Designing a nanobody against a bacterial plasmid stabilization protein

The surface this nanobody covers on its target, a bacterial plasmid stabilization protein, is mostly loop. A long stretch rich in polar and charged side chains runs beside a phenylalanine and an isoleucine on strands, with a short turn and the start of the chain close by. All structures and changes in binding described here are computed, and none has been confirmed by measurement.

Target sequence: MLSLDLTKDACKFWRSLDSKQYKQISNKILSLLEDPAPSDLKALQGNDQNFFRVDVGEFRIIYRIEASTLKLALIGRRNDDTVYKQFKRKY

Starting nanobody: EVQLVESGGGLVQPGGSLRLSCAASGRIPSILLMGWFRQAPGQEREFVALINSRTGHTDYSDSAKGRFTISRDNAKNTVYLQMNSLKPEDTGVYFCAALVRSGRVEMYWGQGTQVTVSS

Predicted complex (target, then binder):
Amino acid sequence: MLSLDLTKDACKFWRSLDSKQYKQISNKILSLLEDPAPSDLKALQGNDQNFFRVDVGEFRIIYRIEASTLKLALIGRRNDDTVYKQFKRKY
Amino acid sequence: EVQLVESGGGLVQPGGSLRLSCAASGRIPSILLMGWFRQAPGQEREFVALINSRTGHTDYSDSAKGRFTISRDNAKNTVYLQMNSLKPEDTGVYFCAALVRSGRVEMYWGQGTQVTVSS
């Protein structure tokens, strides 16, 4: 099982969710710590730091793997282009 | 320790084809993903293609879709990138990458192979 490293922005978004959404995201994060390469994994386009993305319901998780650590960079709504714009401004 | 060795790069005319290979060697208890990235001079390295080693699912960049095909030979721990309809903008160094579980989960990179598309 991998260690988890959250950015401040990812943590804030996660804490802002209602109880059902919080549980949904938490369950997905736990599954990623066990298997960081799920079958629905996609690479993030136009980024040289090897970020991956997965969708969970209406949400998207952007992460990378480094030294047995799941580095979770961003959680956002998957239909919201601002998720990618926020990510690209930082990375 | 995992080592990735790329081969198959070269000089080709526009519209041509190349097949890249990446062989993984060393202690390889479990490969989770393999893929290809590329870097042109003065540009950031960009994603090209990946394959999930467990399920065989593939993903491609927008520039690779319809022209490139990633595949894997499980018996040889080798991943291939078939590149068709090559364009000058495909020129660059192509790197193989692998996410490997060997007690720890780590990302490994090859040294790269040069692809040059010019008339």

Residues are numbered sequentially along each chain, without an antibody numbering scheme. Every change is made in the binder, and each design is compared with the baseline, the best design up to that point.

1. Q: Does L50I, in CDR2, represent an improvement in predicted binding? A: No, it is predicted to be neither better nor worse. The binder's Leu50 rests against target Leu41 and Ala43, while isoleucine meets target Lys42 and Ala43. A hydrophobic side chain of the same size seems merely to trade one contact for another. The starting design remains the baseline.

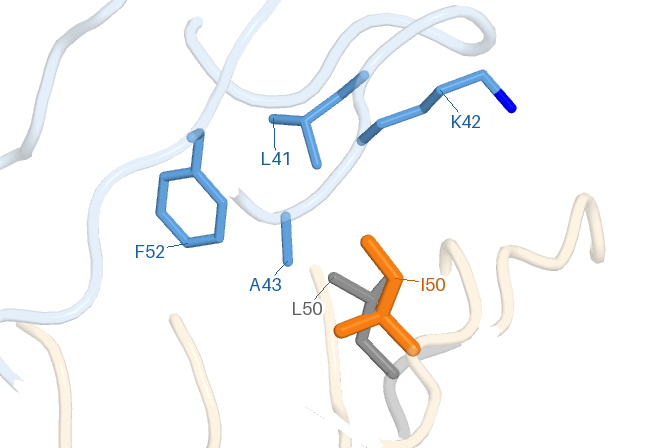
L50I beside target Leu41, Lys42, Ala43 and Phe52, with the old side chain gray, the new one orange and the target's residues blue. Dashes in these pictures mark polar contacts in a single prediction; a bond that most other predictions lack is treated as absent in the text.

2. Q: Would ordering N52V, also in CDR2, give me a better binder? A: Yes, by prediction. The binder's Asn52 hydrogen-bonds to the backbone of target Ala37 and Pro38. Valine gives this up to lie against Ala37, and the binder's His57 gains a hydrogen bond to the backbone of target Leu41. A small nonpolar group probably suits the alanine and costs less to remove from water. N52V enters the baseline.

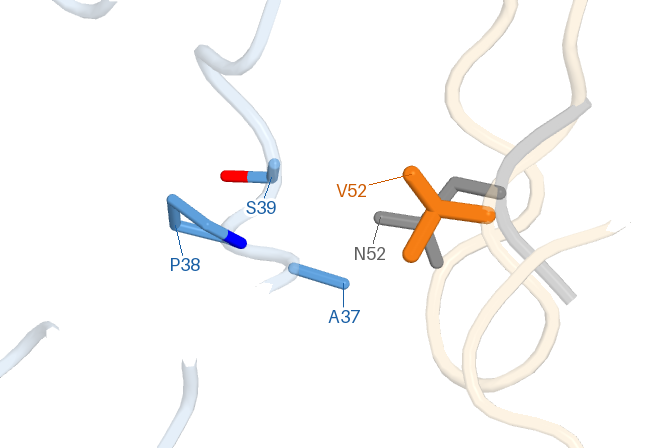
N52V with target Ala37, Pro38 and Ser39.

3. Q: Does M107K, in CDR3, render the binder less effective? A: Yes, it is predicted to be less effective. The binder's Met107 only grazes target Asn50 and Phe52. Lysine adds a hydrogen bond to Asn50, but other contacts shift, and the binder's Leu32 and Leu99 lose target Pro36 and Ile65, respectively. A charge beside the phenylalanine may cost more than the new bond returns. The baseline keeps methionine.

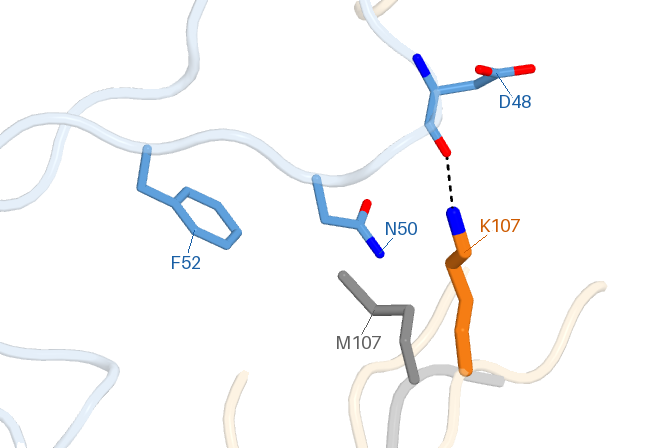
M107K with target Asp48, Asn50 and Phe52.

4. Q: Should L32F in CDR1 with G103D in CDR3 be considered a gain-of-binding variant? A: Yes, it gains predicted binding. Like the leucine before it, the binder's Phe32 lies on target Pro36, which binder Leu99 now also reaches. Position 103 makes no lasting contact as either residue. Aromatic rings often stack well on proline, but the credit cannot be divided between the changes. Both enter the baseline.

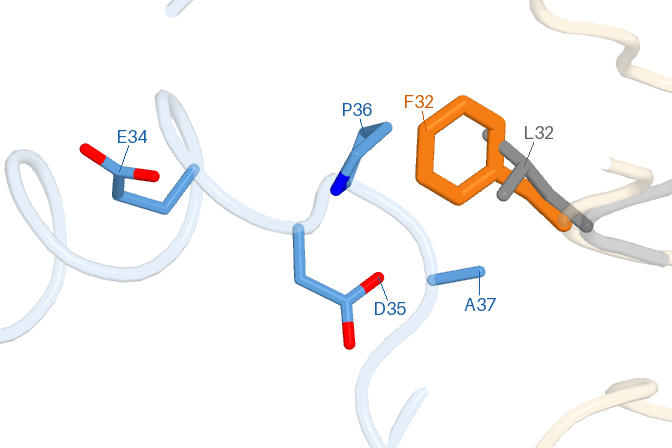
L32F with target Glu34, Asp35, Pro36 and Ala37.

5. Q: Do L50V and D59E, both in CDR2, improve binding? A: No, the prediction is a large regression. The binder's Val50 falls short of target Leu41, which binder Leu33 also loses. Binder Glu59 forms a salt bridge with target Lys42 but drops the aspartate's hydrogen bond to the backbone of Ala43. Lost packing, the lost bond or both could outweigh the charge pair. Neither change is kept.

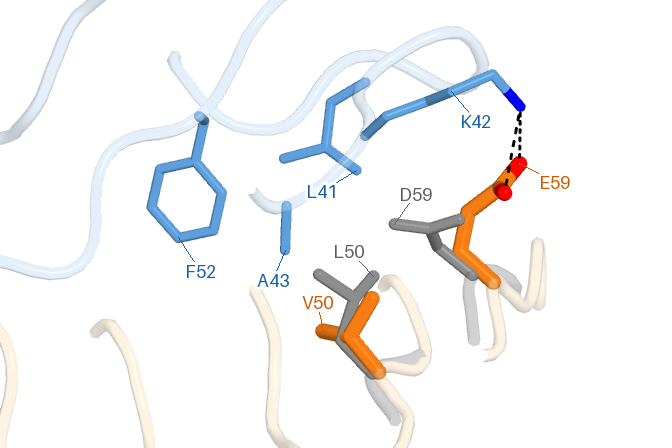
L50V and D59E with target Leu41, Lys42, Ala43 and Phe52.

6. Q: Would ordering D59E with R104K, in CDR3, give me a better binder? A: No, it is expected to be worse. The binder's Glu59 again trades the backbone bond at target Ala43 for a salt bridge with Lys42. Binder Lys104 only skims target Ala67 and Ser68, whereas arginine rests on Ala67. The recurring loss suggests that aspartate's shorter reach matters, though D59E is not tested alone. The baseline stands.

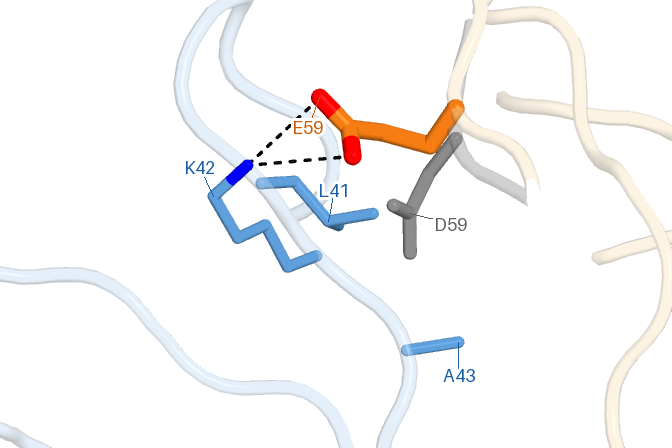
D59E with target Leu41, Lys42 and Ala43.

7. Q: Does M107W make the binder less effective? A: No, it is predicted to be more effective. In this baseline the binder's Met107 has no persistent contact. Tryptophan lies against target Asn50 and Phe52 and hydrogen-bonds to the backbone of Ile65. Its broad ring and NH group seem to supply packing and a polar bond without lysine's charge. The gain comes even though binder Leu33 and Leu50 loosen from target Leu41. M107W enters the baseline.

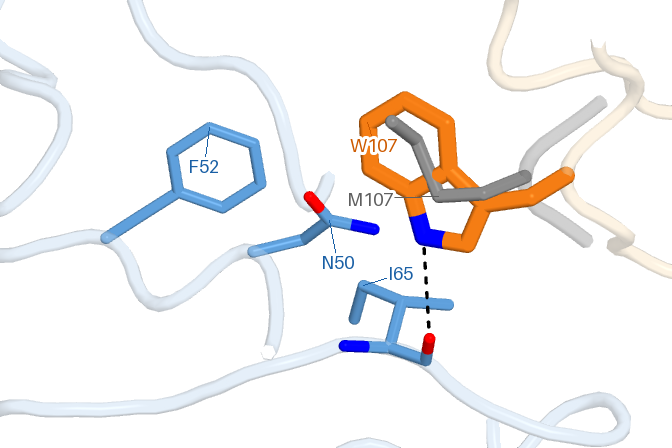
M107W with target Asn50, Phe52 and Ile65.

8. Q: Is R54Y with T55L, in CDR2, a gain-of-binding variant? A: No, it loses a great deal of predicted binding. In the baseline, binder Arg54 forms a salt bridge with target Asp35, and binder Thr55 sits against target Ser39. Larger nonpolar surfaces may suit this polar edge poorly, but the variant cannot be placed reliably, so the cause stays open. Both changes are dropped.

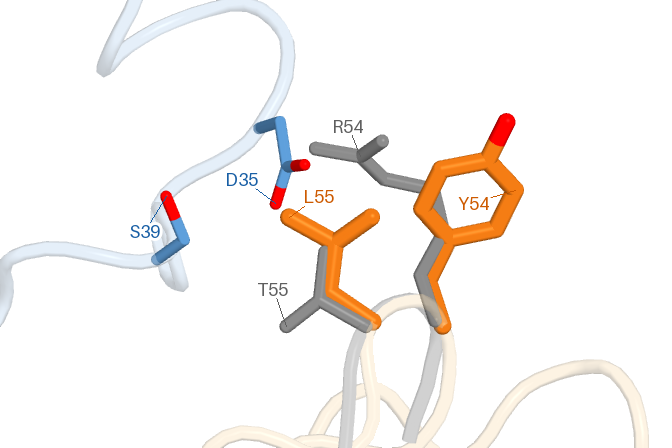
R54Y and T55L laid onto the baseline's pose, with target Asp35 and Ser39.

9. Q: Does R104H represent an improvement? A: No, modelled binding is about the same. The binder's Arg104 by now only brushes target Ala67 and Ser68, and histidine brushes Ser68. So marginal a contact probably contributes little either way. The baseline keeps arginine.

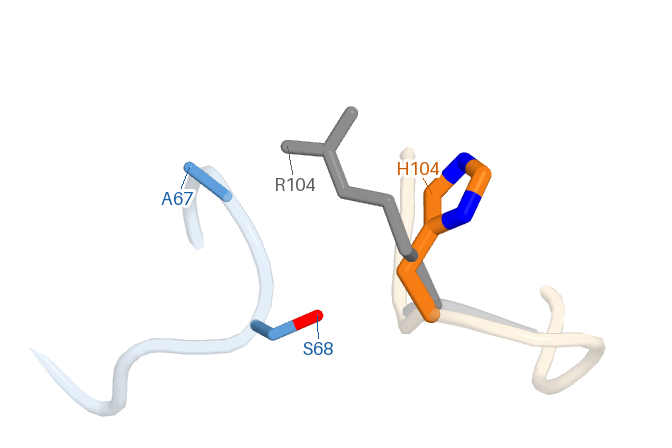
R104H with target Ala67 and Ser68.

10. Q: Would ordering L33S in CDR1 with R54P give me a better binder? A: No, the prediction is a much worse one. Serine removes the hydrophobic side chain that binder Leu33 sets against target Phe52. Proline removes the salt bridge to target Asp35 and constrains the CDR2 backbone. Either could be responsible, and no dependable model of the complex emerges to tell them apart. The baseline stands.

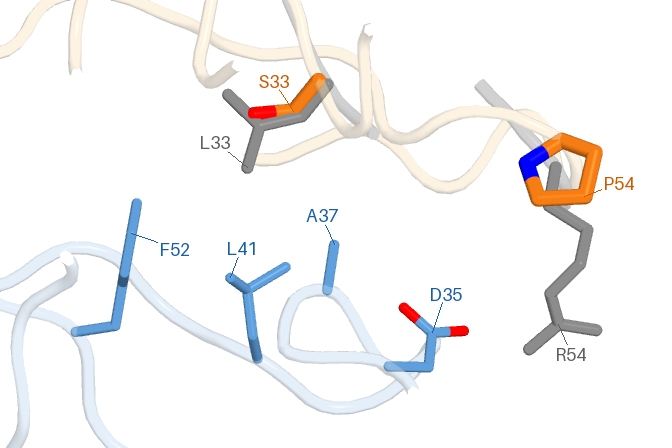
L33S and R54P laid onto the baseline's pose, with target Asp35, Ala37, Leu41 and Phe52.

11. Q: Does L99R, in CDR3, render the binder less effective? A: Yes, far less effective by prediction. The binder's Leu99 makes a hydrophobic contact with target Ile65, and with arginine the binder finds no convincing placement. A long, charged side chain is probably a poor replacement at this nonpolar spot. Leucine stays.

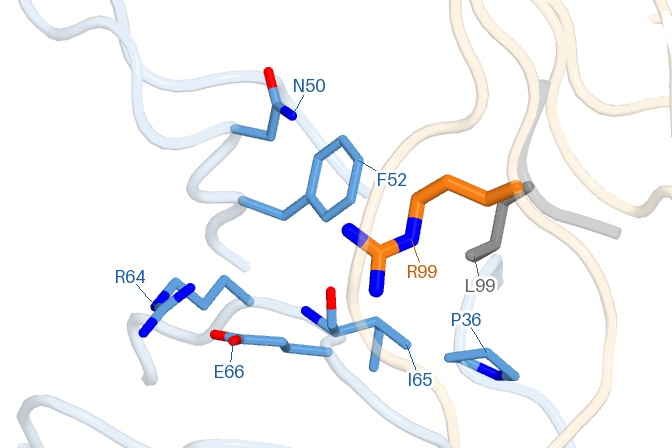
L99R laid onto the baseline's pose, with target Pro36, Asn50, Phe52, Arg64, Ile65 and Glu66.

12. Q: Should R104G be considered a gain-of-binding variant? A: No, it is predicted to be neutral. Glycine still passes lightly by target Ser68. Since removing the side chain altogether matters as little as swapping in histidine, binder position 104 appears to carry little of the interface. The baseline is unchanged.

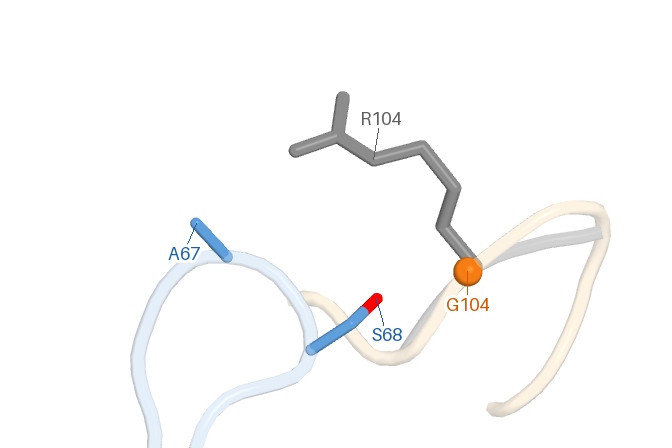
R104G with target Ala67 and Ser68.

13. Q: Does L33P improve binding? A: No, it is a predicted regression. The binder's Pro33 keeps the contact with target Phe52 and adds Ala37, but binder Phe32 loses target Asp35 and binder Thr55 loses target Ser39. Proline's rigid backbone may shift CDR1 and its neighbours, although the mixed gains and losses do not settle this. Leucine stays.

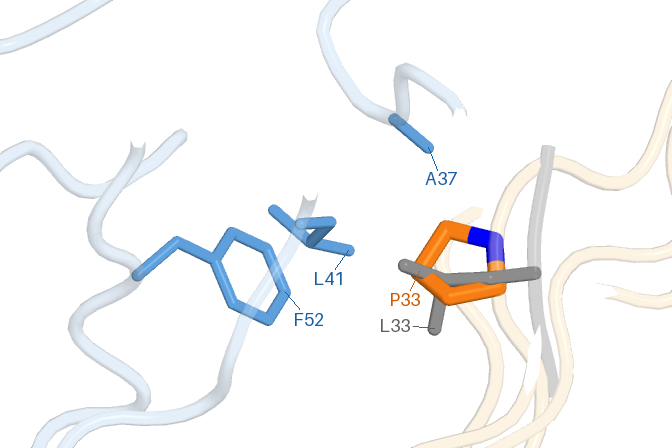
L33P with target Ala37, Leu41 and Phe52.

14. Q: Would ordering V105L, in CDR3, give me a better binder? A: No, it is expected to be far worse. The binder's Val105 touches target Leu2 and pairs backbone to backbone with Ser68. Leucine turns to target Ile65, and the pairing moves to Ala67, though a hydrogen bond to Ser68 survives. Valine's compact, branched shape favors an extended backbone and may hold this pairing in register. The baseline keeps it.

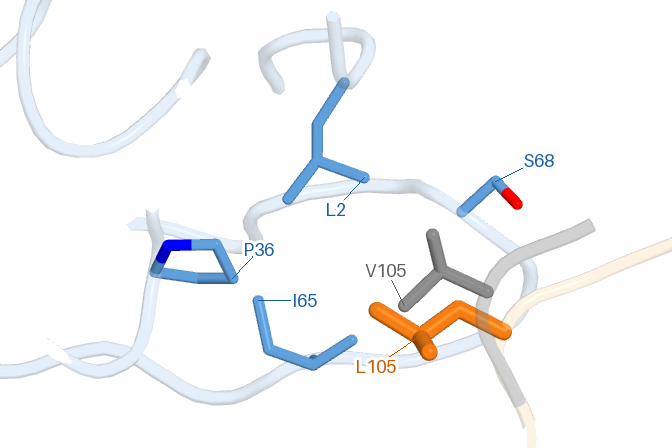
V105L with target Leu2, Pro36, Ile65 and Ser68.

15. Q: Does L99A make the binder less effective? A: Yes, predicted binding falls sharply. Alanine is probably too short to replace the binder leucine's contact with target Ile65, and the modelled complex becomes unreliable. Taken with arginine, this suggests that position 99 needs both bulk and nonpolar character. The change is dropped.

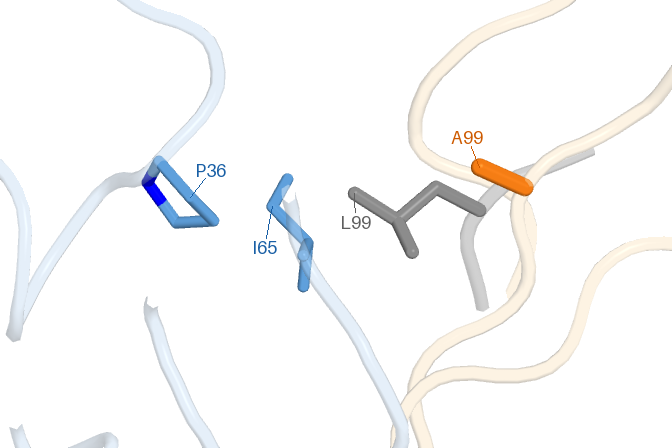
L99A laid onto the baseline's pose, with target Pro36 and Ile65.

16. Q: Is L50M a gain-of-binding variant? A: No, it loses predicted binding. The binder's Leu50 now only grazes target Leu41, Ala43 and Phe52. Methionine presses against these and Lys42, while binder Phe32 loses target Asp35. The added contacts do not explain the result, though the longer chain may nudge the binder out of position. Leucine stays.

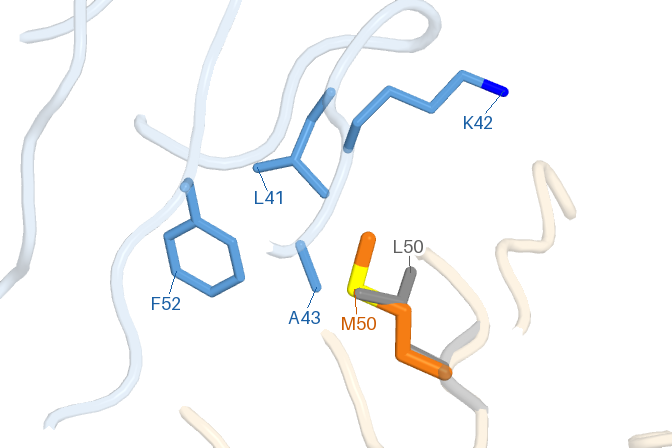
L50M with target Leu41, Lys42, Ala43 and Phe52.

17. Q: Does F32Y with R54S represent an improvement? A: No, predicted binding is essentially level. The binder's Tyr32 covers target Asp35 and Pro36 as phenylalanine does, while binder Ser54 gives up the salt bridge to Asp35. That bridge may be dispensable, unless tyrosine makes up for its loss. The baseline stands.

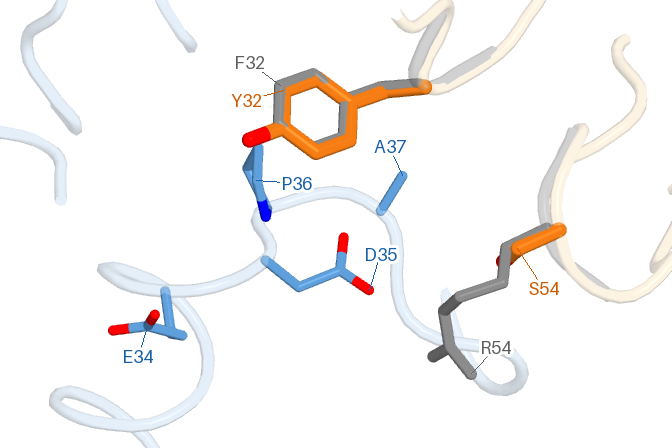
F32Y and R54S with target Glu34, Asp35, Pro36 and Ala37.

18. Q: Would ordering L33D with D59V give me a better binder? A: No, a far worse one is predicted. Binder Asp33 would put a charge beside target Phe52. Binder Val59 cannot make the salt bridge to target Lys42 or the side-chain bond to the Ala43 backbone that aspartate makes in this baseline. Both look like mismatches, but without a trustworthy placement neither can be singled out. Neither is kept.

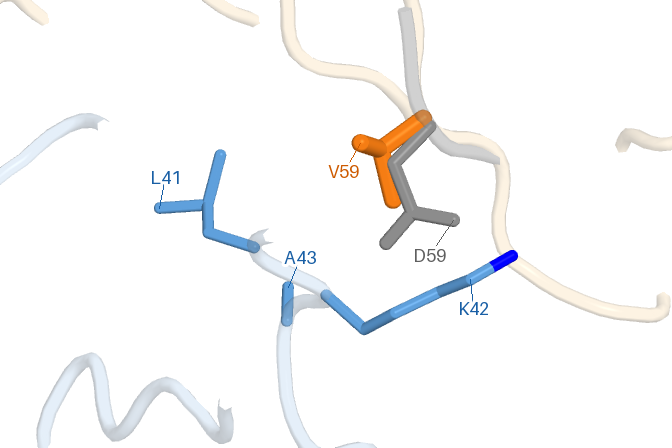
D59V laid onto the baseline's pose, with target Leu41, Lys42 and Ala43.

19. Q: Do F32L and V52P render the binder less effective? A: Yes, much less effective by prediction. The binder's Leu32 keeps target Pro36 but loses Asp35. Binder Pro52 only skims target Ala37 and Pro38, and binder His57 loses its bond to the backbone of target Leu41. Thinner coverage of the loop, a distorted CDR2 or both could be the cause. The baseline stands.

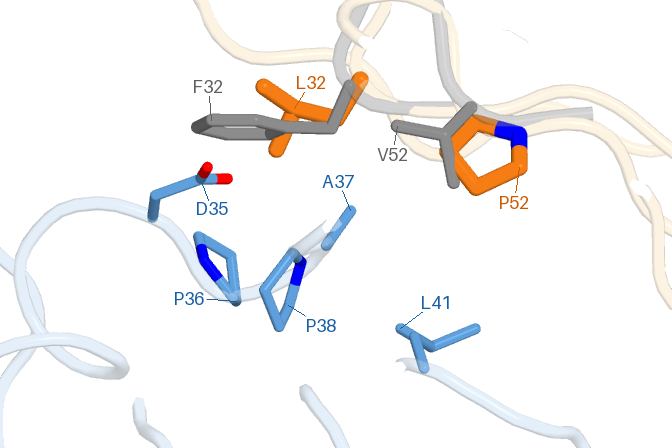
F32L and V52P with target Asp35, Pro36, Ala37, Pro38 and Leu41.

The best design overall is design 7, which carries L32F, N52V, G103D and M107W. It is predicted to bind far better than the starting nanobody, and its interface is modelled with confidence.

Final sequence: EVQLVESGGGLVQPGGSLRLSCAASGRIPSIFLMGWFRQAPGQEREFVALIVSRTGHTDYSDSAKGRFTISRDNAKNTVYLQMNSLKPEDTGVYFCAALVRSDRVEWYWGQGTQVTVSS

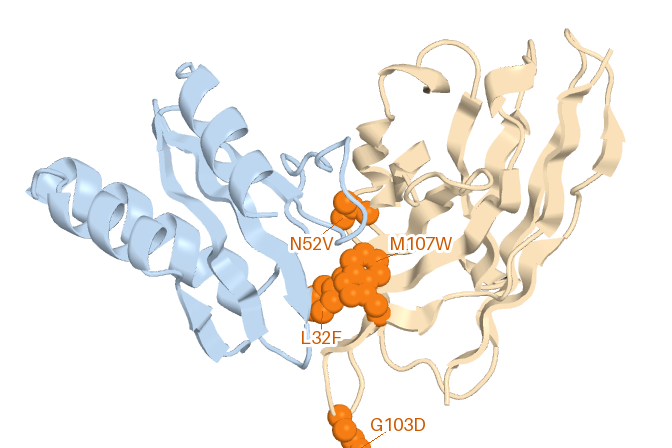
The whole final complex, with the target pale blue, the binder pale orange and the side chains that differ from the start as orange spheres.

What does this target want from a binder? Around target Asn50, Phe52 and Ile65, the predictions favor uncharged side chains that fit closely: tryptophan at binder position 107 and leucines at 33 and 99. Valine at binder position 105 is favored beside target Leu2, with its backbone paired to Ser68.

Along the target's long loop, they favor valine at binder position 52 against Ala37 and leucine or isoleucine at 50. They also lean toward an aromatic ring at 32 over Pro36 and aspartate at 59 facing Lys42 and Ala43, though both were only changed alongside other positions. Binder position 104 tolerates histidine or glycine, and the salt bridge from 54 may be optional.

The predictions argue against positive charge at binder positions 99 and 107, shrinking 99, lengthening 50 or 105, and proline at 33. An extra hydrogen bond, salt bridge or patch of contact is no assurance of better predicted binding when the contacts around it shift.